Q: The target is a DUF3757 domain-containing protein from Pseudomonas: MTTRMVCLFCLVLMCTTQAMARQGCPYPSSVKYIEGAFQAVGARLLWKSPKMRTQDFIDRFVGAIFVPGDGQERKNGYLEKCIYLTNRGRPVTLRYGMEEDVLNMSLVDTTYWQPATDAFGLAIYTCDDRQPDNCSFTVDESRR

The starting design is a 63-residue minibinder: QRKREVIEKFKEYMREYFRVKAEQGEEPAAKLLRQIFIIFAKYLDDDDEDLEELLRAVAEVRQ

This is the structural model for those sequences.
């Protein structure tokens, strides 16, 4: 067994352990209006808004919402929306992936995610940091 | 149906926003408004009719 074989094995192990890369909401400058929706490239999937007719562009980031799994704290949930305003002050929301993508997400940093209650009393977490990538999460890759 | 419940809840939050703005000033009110938008983002469909309905609700609460 040579040192080269051990180093190669370690590189393979490091690649597999890095598959859980964290990501955050896309920056406004990375969001483009394509085929009737605002879109941005995420780590593995696209961020997309609902279809909407507009001449606006994304101006600034407002915040993000995470909905935890039933009976969970910050885990087994879904980052519901990343929220923006256009140059004309219109709210636009981006979703990570499609509705048919069954994703299981968890919050990474407790500093930026505050517990809150939605309008109907359900537990949520909100992030209103100025830098959208601080509203960060991981996606669990264990479904198949 | 659910949309009507959302609009009425939104009016309730906007009344609080205008109260805070009047009593405590612009900066506390702006922070509250940001939270209101974040909380209600999951109920904002991005068609023009929904946006116009929210704007009418704001105007109603202001008066």
């Amino acid at each position: 067994m040579t040192t080269r074989m051990v180093c190669l094995f370690c590189l393979v192990l490091m690649c597999t352990t890095q598959a859980m890369a964290r990501q955050g909401c896309p920056y406004p400058s990375s969001v483009k209006y394509i085929e009737g929706a605002f879109q941005a490239v995420g780590a593995r999937l696209l961020w997309k808004s609902p279809k909407m007719r507009t001449q606006d562009f994304i101006d600034r980031f407002v915040g993000a919402i995470f909905v935890p799994g039933d009976g969970q704290e910050r885990k087994n949930g879904y980052l519901e929306k990343c929220i923006y305003l256009t140059n004309r002050g219109r709210p636009v929301t981006l979703r990570y992936g499609m509705e048919e993508d069954v994703l299981n997400m968890s919050l990474v940093d407790t500093t930026y995610w505050q517990p809150a209650t939605d309008a109907f009393g359900l537990a949520i977490y909100t992030c209103d940091d100025r830098q959208p990538d601080n509203c960060s999460f991981t996606v669990d890759e264990s479904r198949r | 149906q659910r949309k009507r419940e959302v609009i009425e809840k939104f009016k309730e939050y906007m009344r609080e926003y205008f109260r805070v703005k009047a009593e405590q000033g612009e900066e506390p009110a702006a922070k509250l408004l940001r939270q209101i938008f974040i909380i209600f983002a999951k109920y904002l469909d991005d068609d023009d009719e929904d946006l116009e309905e929210l704007l009418r609700a704001v105007a109603e609460v202001r008066q």

How does it sit on the target?

A: Every structure and binding effect here is computed, not measured. On the binder's second helix, Arg34, Ile38 and Ala41 lie against a patch that includes target Val62, Ile83 and Thr126. Binder Glu5, Val6, Ile39 and Phe40 meet the target's Asp118 to Phe120 stretch. Further along, binder Leu44 rests on target Pro91, and binder Asp48 forms a salt bridge with target Arg90.

Q: Does the binder hold on more tightly with Tyr43Trp?

A: Seemingly not; its predicted grip stays similar. In the second helix, tyrosine only grazes target Phe120, while the larger tryptophan rests against it. Binder Asp48 loses its salt bridge, however, which may cancel any gain. The starting design remains the baseline.

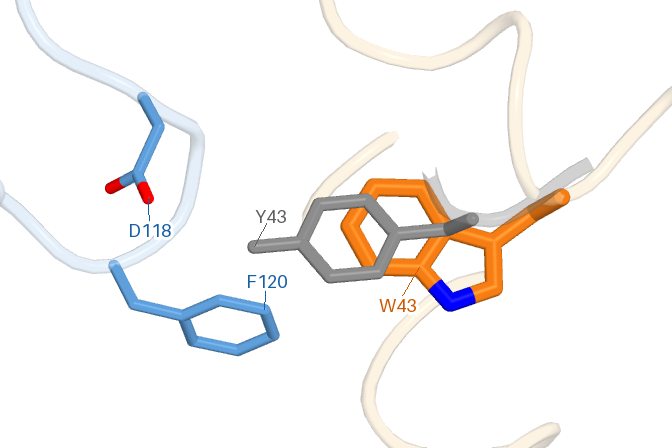
Tyr43Trp beside target Asp118 and Phe120, with the old side chain gray, the new one orange and target residues blue. Dashes in these pictures mark polar contacts in a single prediction; the description keeps to bonds found in a majority of the models.

Q: Is Ile38Lys tolerated without loss of affinity?

A: No, predicted affinity is lost. Isoleucine nestles against target Gly63, Ile83, Thr126 and Asp128, whereas the lysine design cannot be placed reliably. Burying a charge in this largely nonpolar patch is probably costly.

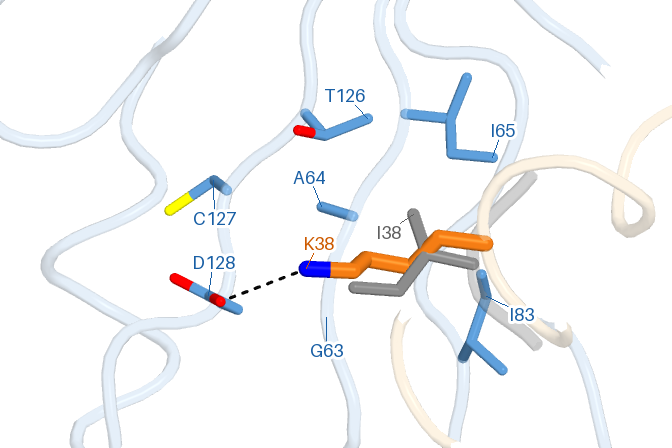
Ile38Lys among target Gly63, Ile65, Ile83, Thr126 and Asp128.

Q: How would you categorise Asp50Glu?

A: Affinity-neutral, as modelled. Neither acid makes lasting contact with the target from this third-helix position, so the extra length appears to matter little.

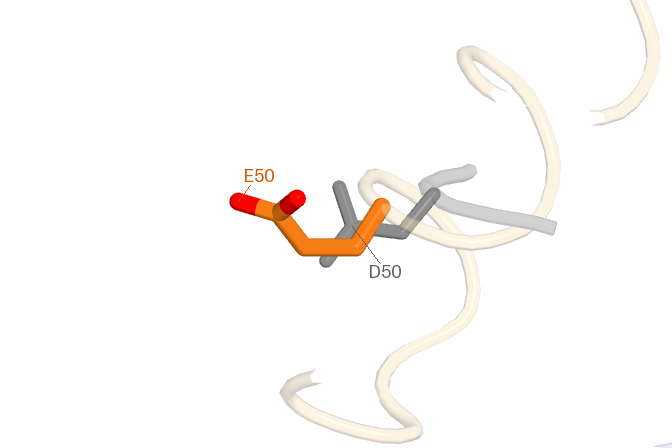
Asp50Glu, with no target residue near enough to show.

Q: Does Ala41Leu tighten the hold?

A: Seemingly not; the predicted grip loosens. Alanine sits against target Ile83, and with leucine no dependable binding arrangement emerges. The helix probably lies too close to the target strand to admit the larger side chain.

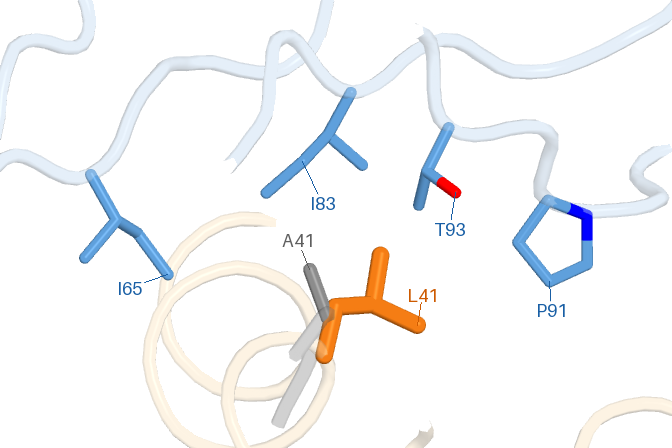
Ala41Leu near target Ile65, Ile83, Pro91 and Thr93.

Q: Is Leu51Tyr tolerated?

A: Yes, and predicted affinity even improves greatly. From the third helix, leucine hardly reaches target Pro91, while tyrosine lies against both Arg90 and Pro91, residues that pair well with an aromatic face. Elsewhere, binder Ile39 and Ala41 gain hydrogen bonds from their backbones to target Ala119 and Lys81, respectively, although binder Leu44 leaves target Pro91. This design becomes the baseline.

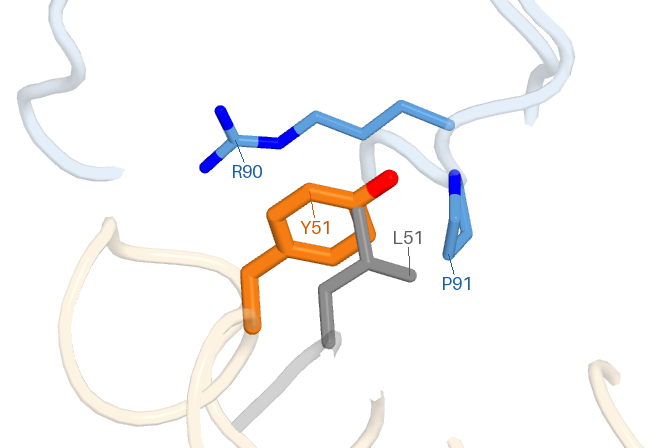
Leu51Tyr beside target Arg90 and Pro91.

Q: Which category fits Tyr43Phe?

A: Strongly affinity-reducing, by prediction. In this baseline, binder Tyr43 touches target Asp118 and Phe120 and hydrogen-bonds to the aspartate. Phenylalanine keeps the packing but lacks the hydroxyl for that bond, a likely cause of the drop. The backbone bond between binder Ile39 and target Ala119 also disappears.

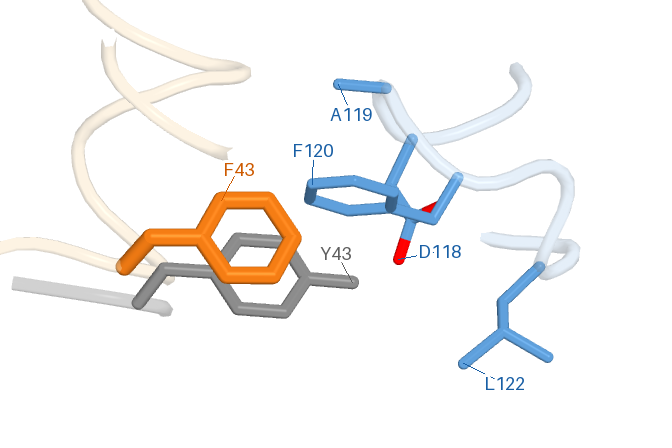
Tyr43Phe with target Asp118, Ala119, Phe120 and Leu122.

Q: Does the Phe40Tyr design grip more tightly?

A: Seemingly not; its modelled grip loosens sharply. Phenylalanine rests on target Ala119, but tyrosine finds no stable contact, and neighbouring binder Ile39 loses its backbone bond to that alanine. The added hydroxyl may be a poor fit for this nonpolar spot.

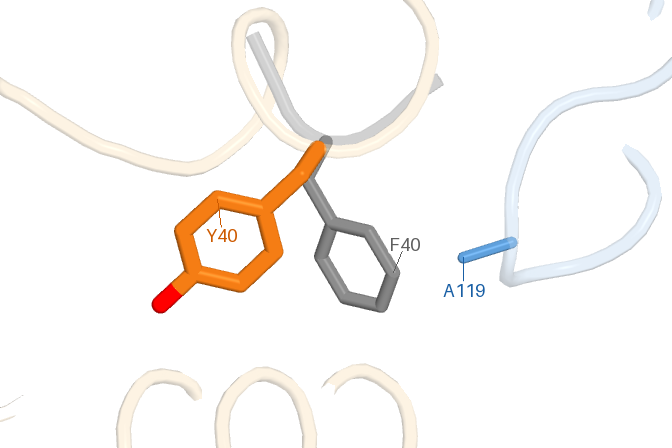
Phe40Tyr next to target Ala119.

Q: Can the binder take Asp47Val without losing affinity?

A: No, computed affinity falls. Both residues merely skim the target from the loop before the third helix. Next door, however, binder Asp48 loses its contacts with target Met52 and Arg53, so the branched valine may reshape the loop.

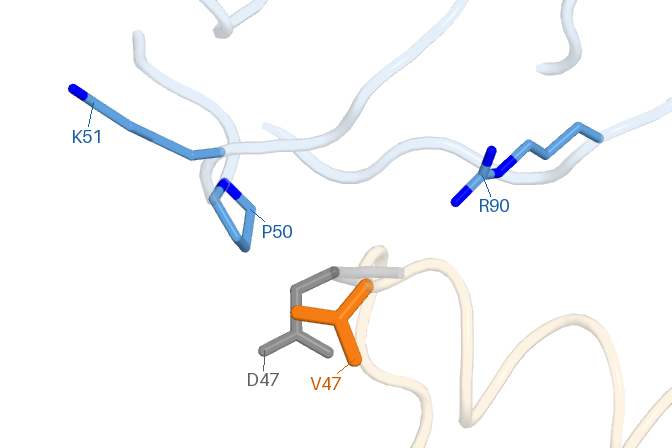
Asp47Val near target Pro50, Lys51 and Arg90.

Q: Is Tyr51Phe enhancing, reducing or neutral?

A: Affinity-reducing, by a large predicted margin. Both rings lie against target Arg90 and Pro91, and the hydroxyl has no evident bonding partner, so the local contacts do not explain it. Binder Phe37, Ile39 and Lys42 each lose a contact, which may reflect a wider shift.

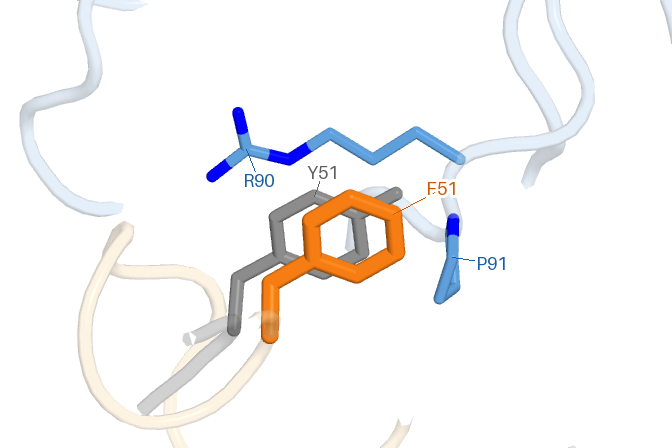
Tyr51Phe beside target Arg90 and Pro91.

Q: Does Gln35Arg strengthen the hold?

A: Seemingly not; the expected grip is much the same. Neither side chain consistently reaches the target from the second helix here, so the new charge apparently finds no partner.

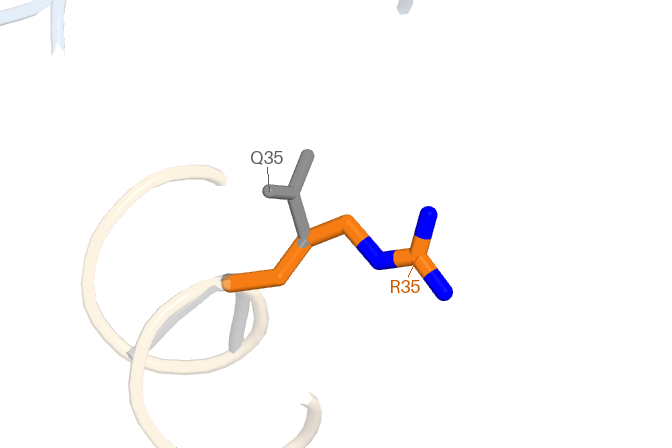
Gln35Arg, with no target residue in range to draw.

Q: Is Lys31Ala tolerated?

A: Yes, with predicted affinity essentially unchanged. Neither lysine nor alanine engages the target from this part of the second helix, so there seems little to lose.

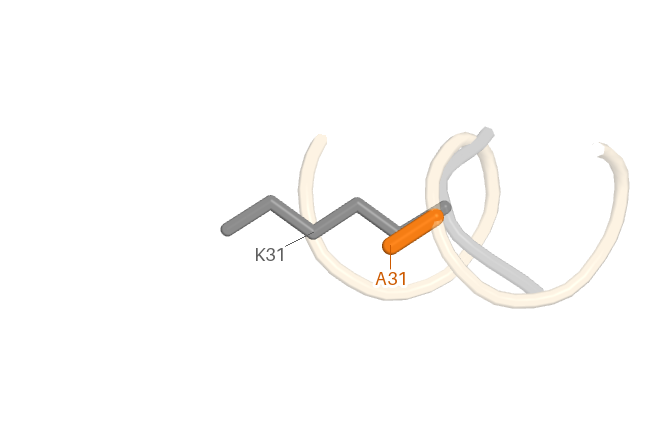
Lys31Ala, with no target residue close enough to appear.

Q: How does Gln1Pro classify?

A: Affinity-enhancing, as computed. Glutamine at the binder's N-terminus has no settled contact, whereas proline lies on target Phe120. Proline rings often pack well against aromatics, which plausibly accounts for the gain. The baseline is now Gln1Pro/Leu51Tyr.

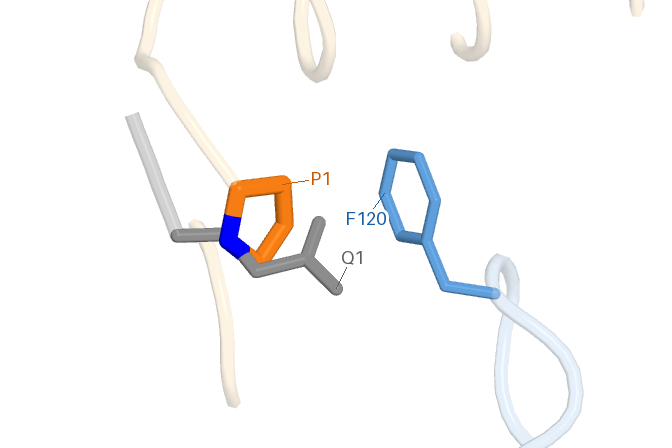
Gln1Pro next to target Phe120.

Q: Does Phe37Ile hold the target more firmly?

A: Seemingly not; the predicted grip stays similar. Phenylalanine, in the second helix, covers target Leu85 and Pro91, while isoleucine only brushes these and Val62 and Ile83. Binder Asp45 also loses a salt bridge to target Lys81. The contacts leave unexplained why this costs so little.

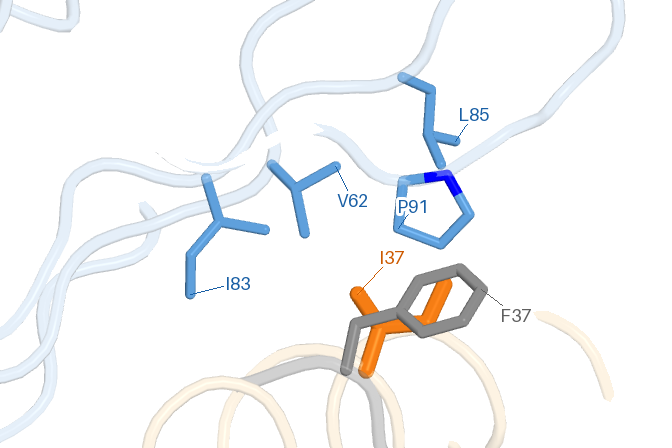
Phe37Ile among target Val62, Ile83, Leu85 and Pro91.

Q: Does affinity survive Asp46Leu?

A: Yes, and it is even predicted to improve. This loop aspartate hydrogen-bonds to target Arg90 and Thr93; leucine gives up those bonds and packs against Pro91 and Thr93. A nonpolar side chain may be cheaper to bury against this strand. The backbone of binder Asp45 now bonds to target Thr93, and binder Tyr13 and Lys42 reach target Ala119 and Val67, respectively. The mutation joins the baseline.

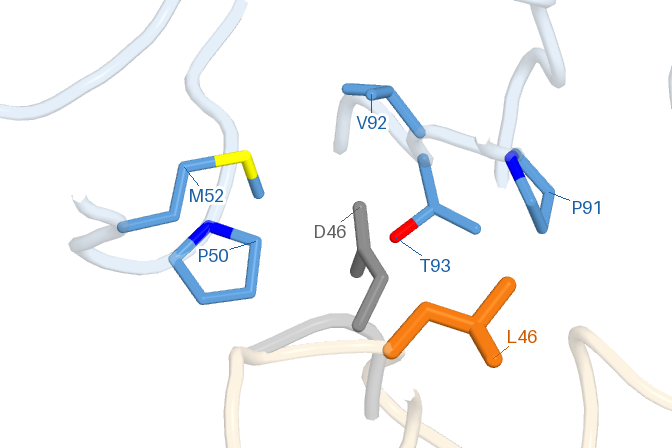
Asp46Leu with target Pro50, Met52, Pro91, Val92 and Thr93.

Q: Where does Asp47Ser fall?

A: It is predicted to be affinity-neutral. Aspartate now leans on target Pro50, while serine lightly touches Pro50, Lys51 and Arg90. Given the valine result, being small and polar may matter more here than being charged.

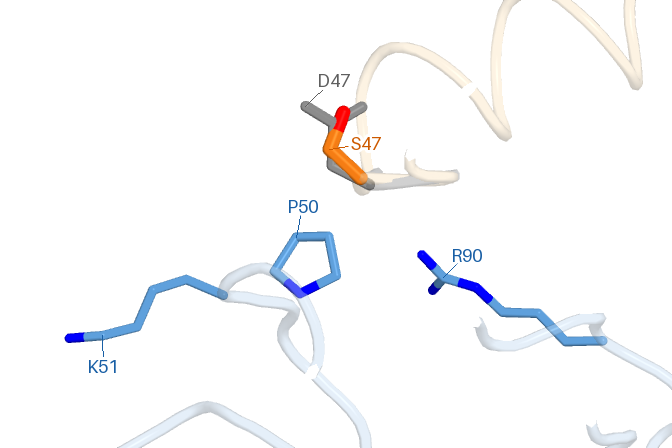
Asp47Ser near target Pro50, Lys51 and Arg90.

Q: Does Lys42Glu give a tighter grip?

A: Seemingly not; the modelled grip hardly changes. From the second helix, lysine contacts target Ile65, Val67 and Glu80 and forms a salt bridge with Asp118. Glutamate keeps only the Ile65 packing and puts a like charge near Asp118. The contacts would suggest a loss, so this salt bridge may contribute little overall.

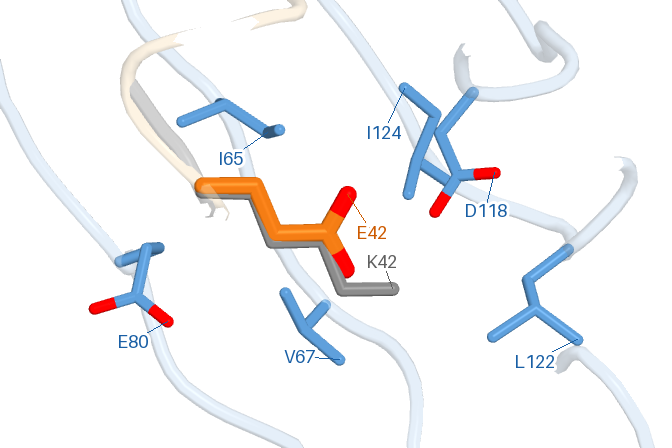
Lys42Glu among target Ile65, Val67, Glu80 and Asp118.

Q: Is Asp48Tyr tolerated without loss?

A: No, predicted affinity drops. In the third helix, aspartate touches target Met52, bonds to the Arg53 backbone and pairs with Arg90. Tyrosine packs along target Lys51 to Arg53 and bonds to the backbone there, but forfeits the salt bridge. Binder Leu46 and Tyr51 also lose some packing, and together these losses probably outweigh the gains.

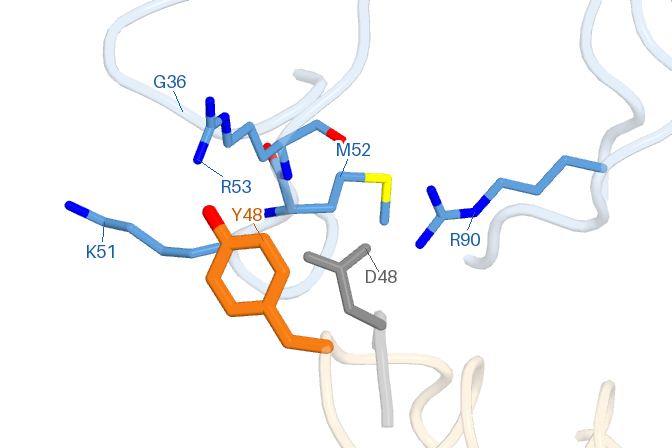
Asp48Tyr with target Lys51, Met52, Arg53 and Arg90.

Q: How would you categorise Asp47Met?

A: Affinity-reducing, as modelled. Methionine gives up the contact with target Pro50 and finds no replacement. Binder Leu44 and Asp45 lose their backbone bonds to target Lys81 and Thr93, though binder Ile39 regains its bond to target Ala119. Like valine, and unlike serine, this hydrophobic residue may unsettle the loop.

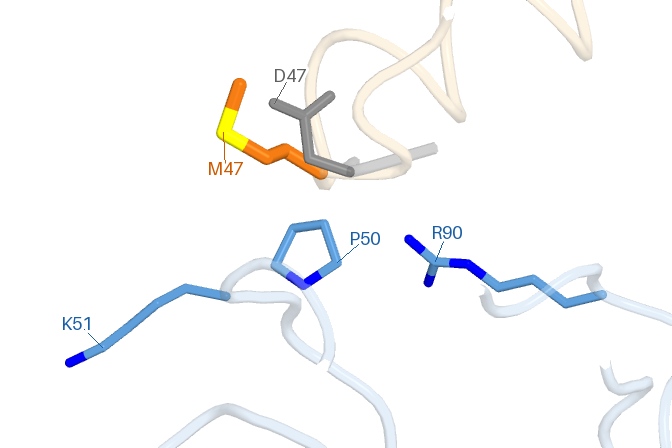
Asp47Met near target Pro50, Lys51 and Arg90.

Q: Does the Phe37Leu design hold on more tightly?

A: Seemingly not; its computed grip stays similar. Leucine keeps phenylalanine's contact with target Pro91 but not with Leu85. Together with the isoleucine result, this suggests that a nonaromatic hydrophobic residue can serve here.

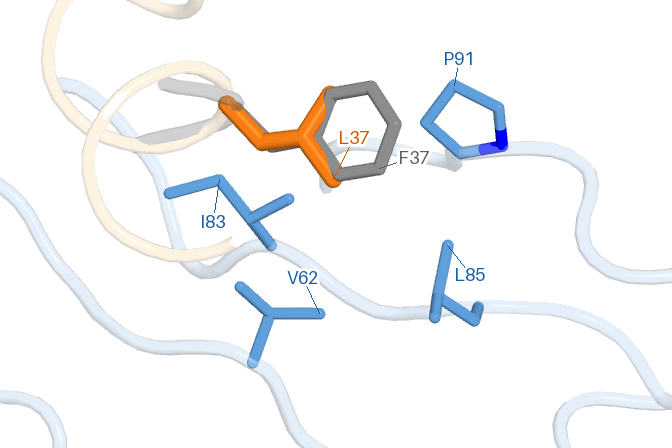
Phe37Leu among target Val62, Ile83, Leu85 and Pro91.

Q: Which design comes out best overall?

A: Gln1Pro/Asp46Leu/Leu51Tyr, which is predicted to bind far better than the start: PRKREVIEKFKEYMREYFRVKAEQGEEPAAKLLRQIFIIFAKYLDLDDEDYEELLRAVAEVRQ

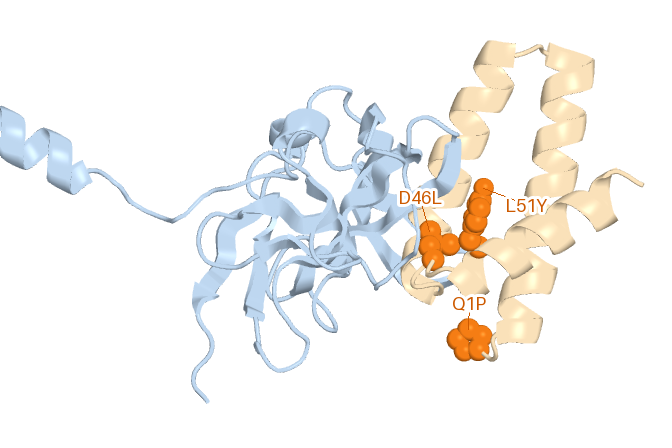
The whole complex, with the target pale blue, the binder pale orange and the Gln1Pro/Asp46Leu/Leu51Tyr side chains as orange spheres.

Q: What does this target want from a binder?

A: The predictions favor close, largely nonpolar packing along the target's strands. That means binder Ile38 and a small Ala41 over target Ile83, binder Leu46 against target Pro91 and Thr93, and binder Tyr51 on target Arg90 and Pro91. At binder position 51, tyrosine does far better than leucine or phenylalanine.

Around the target's Ala119 and Phe120 loop, they favor rings: binder Pro1, Phe40 and Tyr43, the last with its hydroxyl bonded to target Asp118. They also favor a small polar residue at binder position 47 and an aspartate at 48 to pair with target Arg90. Binder positions 31, 35, 42 and 50 accept the one substitution tried at each, and 37 accepts isoleucine or leucine.

The changes to avoid in the binder, on these predictions, are lysine at 38, bulk at 41, hydrophobic residues at 47, tyrosine at 48, and swaps between phenylalanine and tyrosine at 40, 43 or 51, where a single hydroxyl makes a large computed difference.